# A two-helix minibinder for trafficking protein particle complex subunit 2-like protein

This site mixes greasy and charged chemistry. A helix on the target displays aromatic and aliphatic side chains between acidic ones, with a strand and loops alongside, so a binder has to cover nonpolar surface while accommodating the charges around it.

The target is trafficking protein particle complex subunit 2-like protein from Ascaridoidea, possibly a single domain of it: MAICIALIGRDSSPLFVSVYERELHREFDIHMFLYCSLDIVDEKVDGANRSQELYLGPLIADQKFKSFGYVTNTNVKMVLIAEVGNSTLKDQDVRLIFKRLHNAYYSALSNPFYVPGQVMKSRFLEEVAQEVFVR

The starting binder has 66 residues: SQELLEKLLKEIVESIFELLEIEFIRVNAKNKGDHKKASEEFMRVLMQLRKLRKQAKKELEKIFNN

Backbone model:
Amino acid sequence: MAICIALIGRDSSPLFVSVYERELHREFDIHMFLYCSLDIVDEKVDGANRSQELYLGPLIADQKFKSFGYVTNTNVKMVLIAEVGNSTLKDQDVRLIFKRLHNAYYSALSNPFYVPGQVMKSRFLEEVAQEVFVR
Amino acid sequence: SQELLEKLLKEIVESIFELLEIEFIRVNAKNKGDHKKASEEFMRVLMQLRKLRKQAKKELEKIFNN
């Protein structure tokens, strides 16, 4: 079950961060897991044998959490965190979620009132996040 | 060595983990239950720390590599 979604801009600014409301009691641990996951994103992006695919796959896992990564051609980083154990999230499901998040990101970026580098106030991003959390 | 530098930087972040948790509590108290705003503010703190860690590593590599 997905419990956190984060989008980080190329200047390291947080563009969107959402933690599933029922998981707020672990929010600090989730933020620290996200912090560690971004190191693996950078490692995969900077690697010599890097795939041209935007989806990075699994990043890290421990006994509680597992993360998946995605990076756009403009170096916007996306991380999905899920609970380990009774997870029904398959690799194909995660790929589809990132595709929806990428489309929602482009939609939010197209809003003429949006100022680049600021937190994204996007109904579409919120809807994608809430749909992923309840599944 | 590069491996020692990476290890030291990682250990510095781990050693301030308790301070980061105190900061998380402070940010949430400051925002008085506006959880979304608190989460965004704390994430900015973490991203700034990550940026500083990377810059420090880059500068130290310059010194060691001449």

All structures and binding outcomes here are computed, and none has been measured. Each step mutates the working design, meaning the best so far, and is judged against it.

## The nonpolar face

Step 1 is F42I. The binder's Phe42, on its second helix, rests against target Phe28 and His31. With F42I in place, the binder is predicted to fall far below the working design. No reliable pose emerges, and the likely cause is that isoleucine cannot replace a broad ring against two other rings.

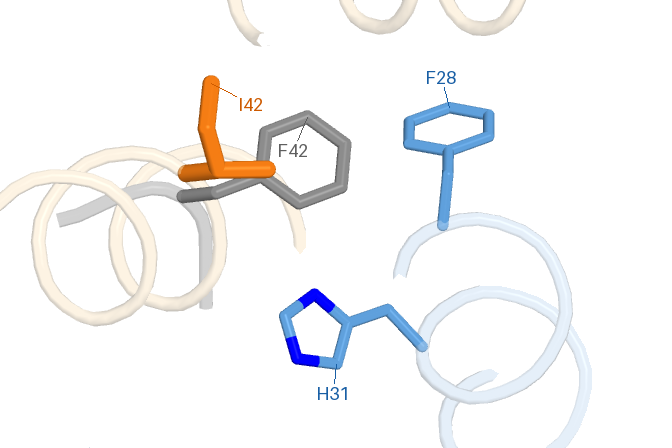
F42I beside target Phe28 and His31, with the old side chain gray, the new one orange and target residues blue. Throughout, dashed lines are the polar contacts of just the one model drawn; the text follows the consensus of the predictions, so the two can differ.

Step 2, M47F, replaces a methionine that reaches target Ile8, Ser12 and Leu38. The binder with M47F underperforms the working design in the prediction. Its placement is uncertain; a rigid ring may not fit where a flexible chain does.

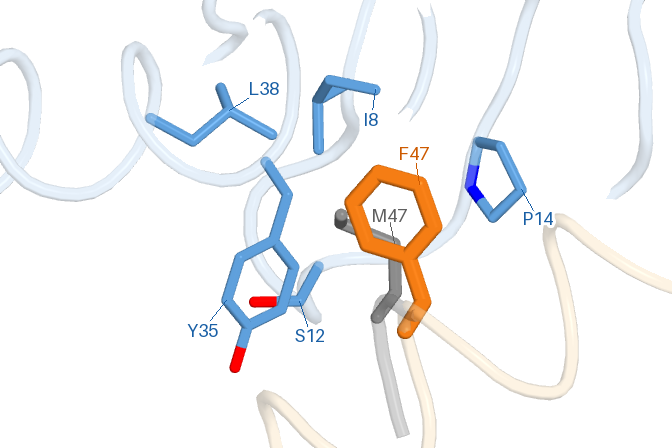
M47F with target Ile8, Ser12, Pro14, Tyr35 and Leu38.

Step 3 is V13I, at a first-helix position with no steady target contact. The modelled effect on target engagement is negligible, and valine stays. Isoleucine only grazes target Tyr35, apparently too little to matter.

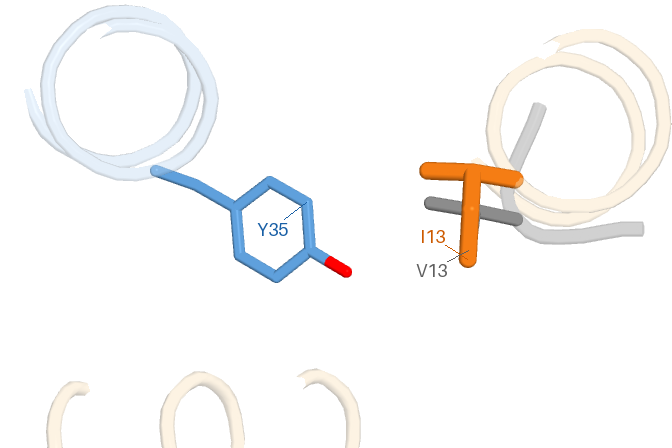
V13I near target Tyr35.

Step 4, F24V, shrinks a first-helix ring that lies on target Glu27 and Phe28. For F24V, the predicted binding verdict is unfavorable. The model finds no dependable pose, perhaps because valine is too short to cover that surface.

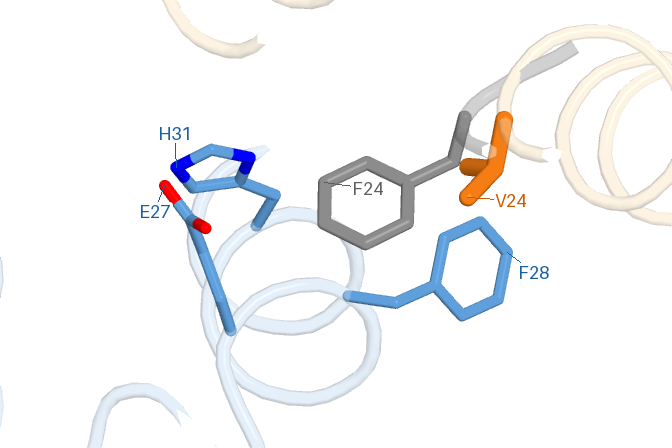
F24V with target Glu27, Phe28 and His31.

## The charged edges

Step 5 is R50L. The binder's Arg50 packs against target Tyr35 and Leu38, hydrogen-bonds to the Leu38 backbone and pairs with Asp39 and Asp42, though it also sits near the target's positive Lys77. The computed affinity of the variant comes out even with the working design, which keeps arginine. Leucine touches target Tyr35, Leu38 and Asp39, and the binder's Leu49 joins in on Tyr35. Added packing and relief from repulsion may offset the lost polar bonds.

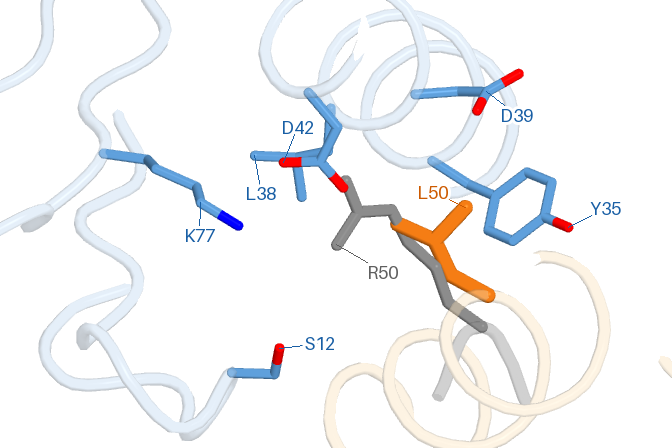
R50L among target Ser12, Tyr35, Leu38, Asp39, Asp42 and Lys77.

Step 6, K36E, reverses the charge of a lysine that bonds to the backbone of target Val17 and pairs with target Glu126. The variant is predicted to be better able to bind, and becomes the working design. Glutamate forms a salt bridge with target Lys121 instead. Elsewhere, binder Phe17, Phe42 and Met47 gain contact with target Tyr35, Met32 and Pro14, respectively, suggesting that the new pairing lets the nonpolar face settle more fully.

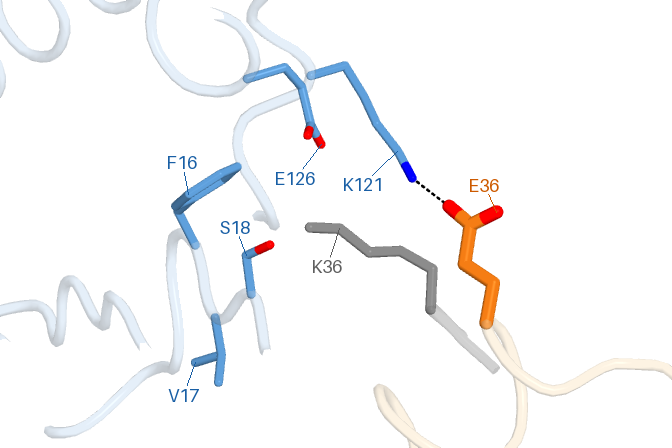
K36E with target Phe16, Val17, Ser18, Lys121 and Glu126.

## Along both helices

Step 7 combines F17L, F24L and M47I. Binder Phe17 touches target Tyr35, Phe24 covers Glu27 and Phe28, and Met47 meets Ile8, Ser12, Pro14 and Leu38. With these mutations, the binder is expected to do far worse than the working design. It has no convincing pose. All the replacements are nonpolar, so shape seems to matter, although the blame cannot be divided.

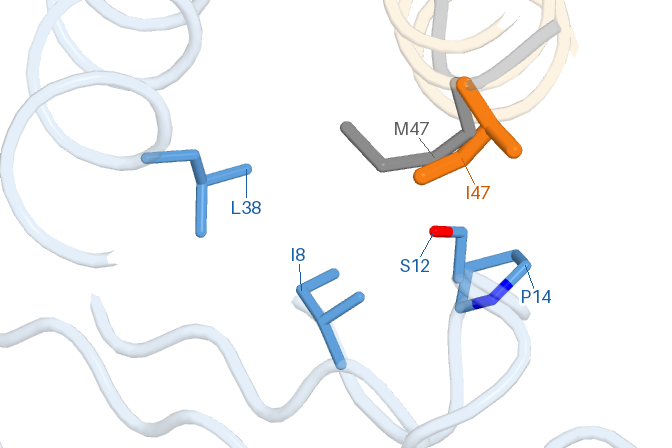
M47I with target Ile8, Ser12, Pro14 and Leu38.

Step 8 is R53K. The binder's Arg53 hydrogen-bonds to target Tyr35 and pairs with Asp39. The binder with R53K falls short of the working design in predicted binding. Lysine keeps the salt bridge but not the hydrogen bond. Other contacts rearrange, with some gains, while binder Arg50 loses target Asp39 and binder Glu40 loses target Lys121. Charge alone appears not to substitute for arginine's branched head.

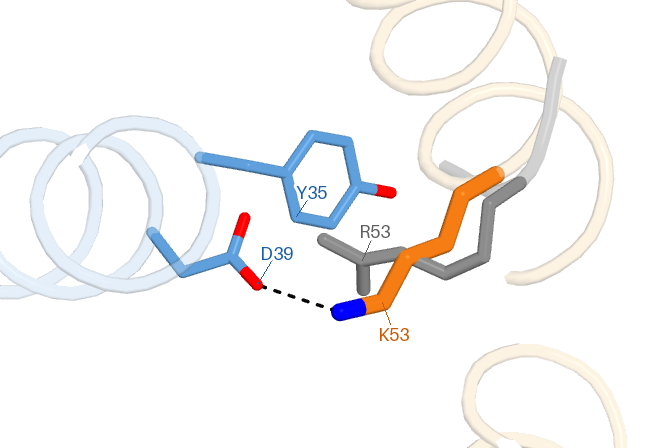
R53K beside target Tyr35 and Asp39.

Step 9 brings F17I, S39G and E40L. Binder Phe17 lies on target Tyr35, Ser39 hydrogen-bonds to Glu27, and Glu40 touches Val119 and pairs with Lys121. Modelled target engagement is reduced. Leucine packs against target Pro14, Val17 and Val119, but the isoleucine and glycine only brush the target, and binder Phe42 and Met47 lose contacts. The new packing probably fails to repay the combined losses.

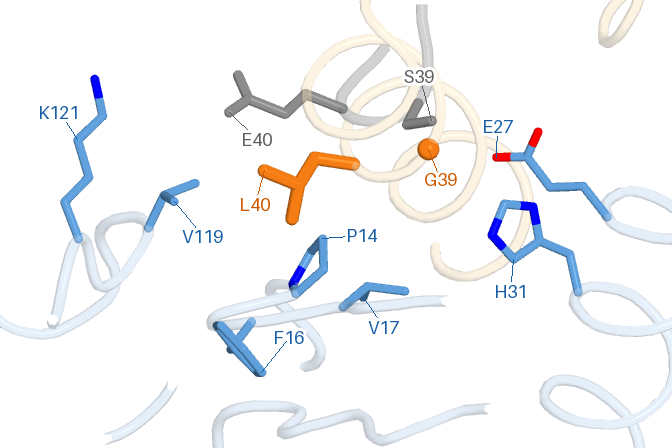
E40L and S39G with target Pro14, Val17, Glu27, His31, Val119 and Lys121.

Step 10 makes F24T, F42D and M43F. The binder's two rings flank target Phe28, while its Met43 nestles among target Pro14, Val17, His31 and Leu34. The computed verdict is strongly unfavorable. No pose can be trusted. Lost rings, a charge in a nonpolar patch and crowding at binder position 43 could each contribute.

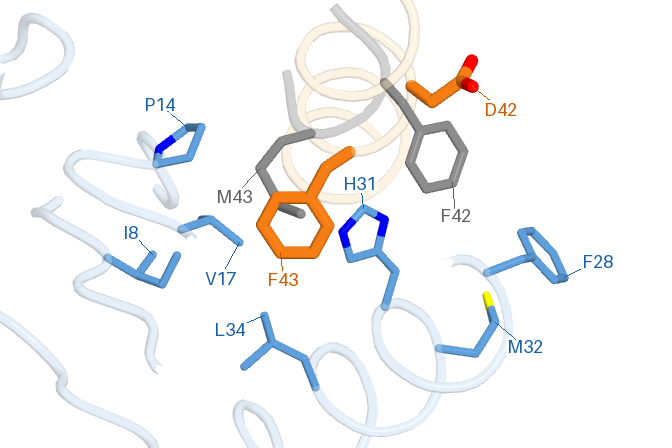
M43F and F42D with target Ile8, Pro14, Val17, Phe28, His31, Met32 and Leu34.

Step 11 is I16V, E40M and M43E. Binder Ile16 skims target Tyr35, Glu40 meets Val119 and Lys121, and Met43 occupies the hollow beside Leu34. Predicted affinity comes out far behind the working design. The binding mode is unresolved. Burying glutamate in that hollow is a plausible cause, but it is not tested alone.

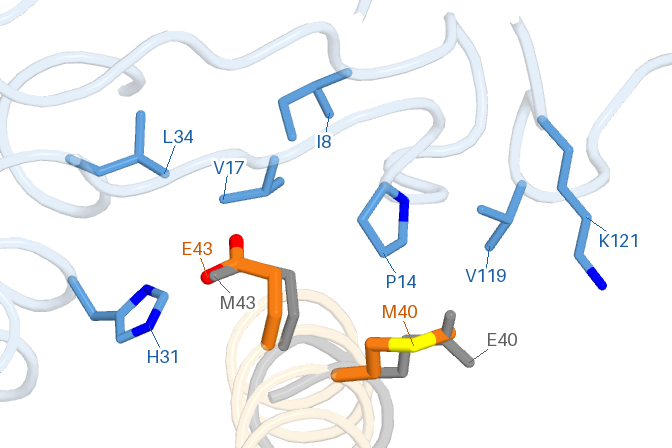
M43E and E40M with target Ile8, Pro14, Val17, His31, Leu34, Val119 and Lys121.

Step 12 joins I16D, F42Q and R53W. Binder Ile16 and Arg53 both reach target Tyr35, the arginine also pairs with Asp39, and Phe42 contacts Phe28, His31 and Met32. This variant is expected to be much less able to bind. It yields no reliable complex, in keeping with the other losses of binder Phe42, though all three mutations are drastic.

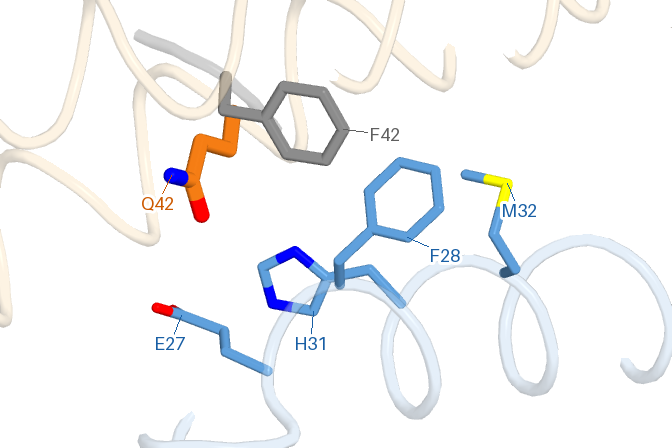
F42Q with target Glu27, Phe28, His31 and Met32.

## Around target Glu27 and Tyr35

Step 13, S39T, adds a methyl group to the serine that hydrogen-bonds to target Glu27. With S39T, the binder outperforms the working design in the prediction and replaces it. Threonine packs against target Val17, and binder His35 shifts from target Leu24 to Glu27, while a few other contacts lapse. The methyl may fill a small gap, although the Val17 contact does not persist in later models.

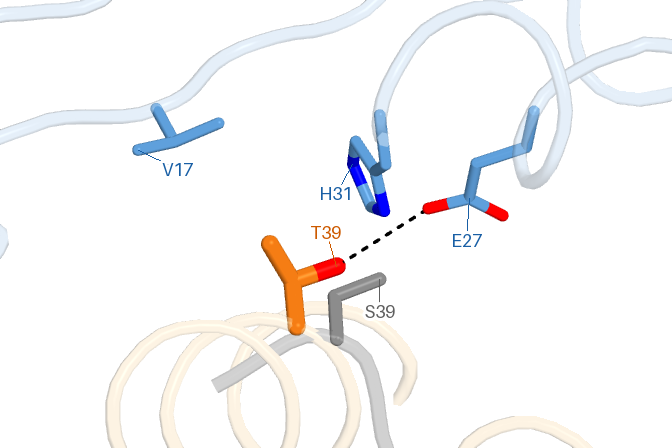
S39T with target Val17, Glu27 and His31.

Step 14 introduces V13K, N28H and R44K. Binder Val13 and Asn28 have no steady target contact, and Arg44 leans on target Pro14. This binder is predicted to outbind the working design, and all three mutations carry forward. Binder Lys13 lies along target Tyr35 and pairs with Asp39, His28 grazes Glu27, and Lys44 stays on Pro14. The new salt bridge is an attractive explanation, but no variant isolates it.

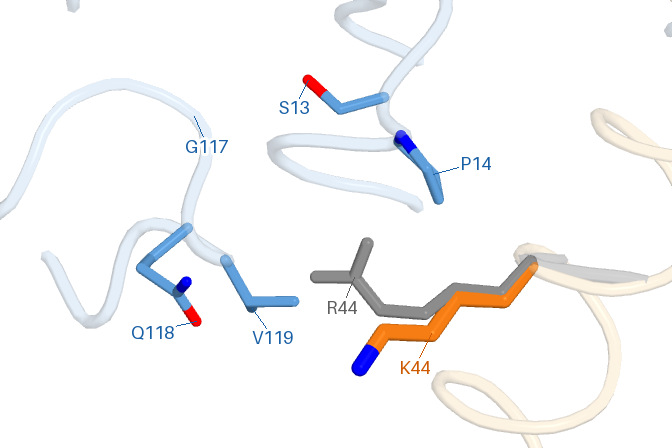
R44K with target Ser13, Pro14, Gly117, Gln118 and Val119.

Step 15 is L4E, K13V and T39S. Binder Leu4 makes no steady contact, Lys13 engages target Tyr35 and Asp39, and Thr39 now hydrogen-bonds to Glu27. Computed target engagement drops, so the working design stands. Serine keeps the hydrogen bond, but neither Glu4 nor Val13 of the binder holds onto the target. The result fits a benefit from the lysine, the threonine or both, without excluding a cost from L4E.

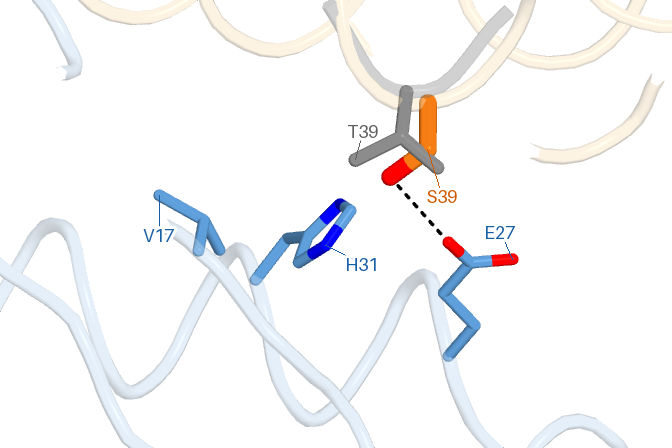
T39S with target Val17, Glu27 and His31.

Step 16, L46V, shortens a leucine that rests on target His31 and Tyr35. The predicted verdict is neutral, and leucine is retained. Valine only brushes target Met32 and Tyr35, and binder Leu20 and Met43 lose some packing. The contacts do not explain why this costs so little.

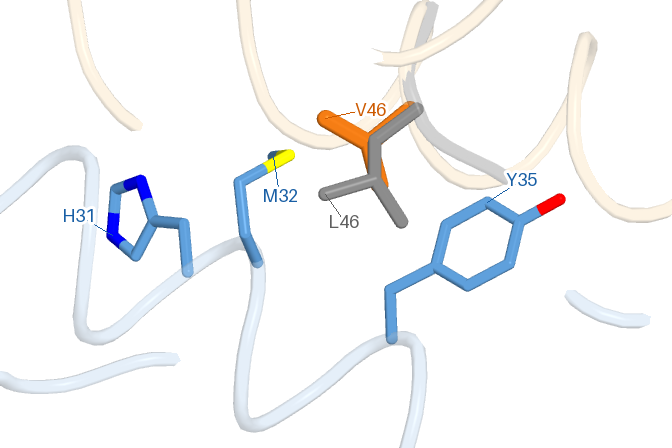
L46V with target His31, Met32 and Tyr35.

Step 17 combines I16Y, M43H and M47T. Binder Ile16 lightly touches target Tyr35, while the methionines span the surface from target Ile8 and Pro14 to Leu34 and Leu38. Modelled affinity comes out far behind the working design. No credible pose remains, possibly because more polar residues suit that surface poorly, though the bulky tyrosine may also interfere.

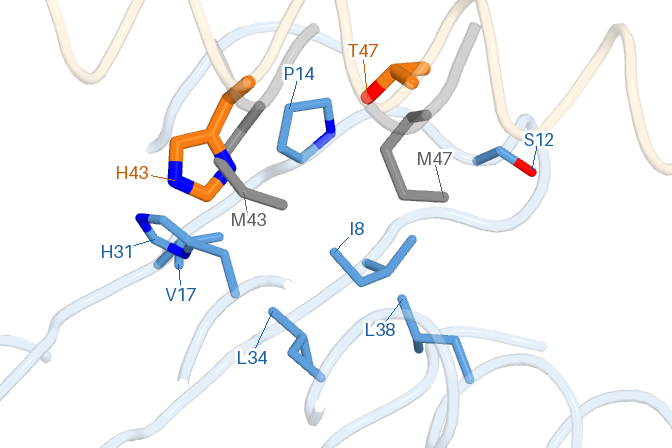
M43H and M47T with target Ile8, Ser12, Pro14, Val17, His31, Leu34 and Leu38.

## The whole interface

The best design comes from step 14 and carries V13K, N28H, K36E, S39T and R44K. It is predicted to bind far better than the start, with a confidently modelled interface.

Its sequence is: SQELLEKLLKEIKESIFELLEIEFIRVHAKNKGDHEKATEEFMKVLMQLRKLRKQAKKELEKIFNN

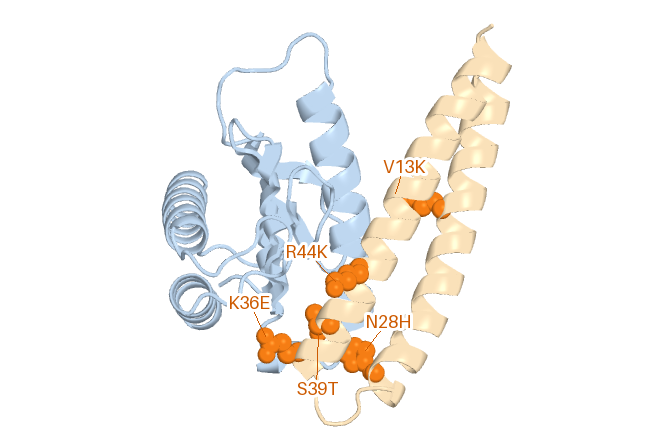
The final complex, with the target pale blue, the binder pale orange and side chains that differ from the start as orange spheres.

The predictions favor a nonpolar center with specific shapes. Binder positions 24 and 42 do best with phenylalanine around target Phe28, and position 47 with methionine near target Ile8 and Leu38. Binder Met43 and Phe17 also look worth keeping, though they are only changed alongside other residues.

At the edges, the models prefer glutamate at binder position 36 facing target Lys121, threonine at 39 near target Glu27, and, less certainly, lysine at 13 beside target Tyr35 and Asp39. Arginine beats lysine at binder position 53, although it makes no steady contact in the final model. Binder positions 46 and 50 tolerate valine and leucine, respectively, without gain. The predictions argue against trading the central rings for smaller side chains, stiffening Met47, or placing polar and charged groups in the nonpolar center.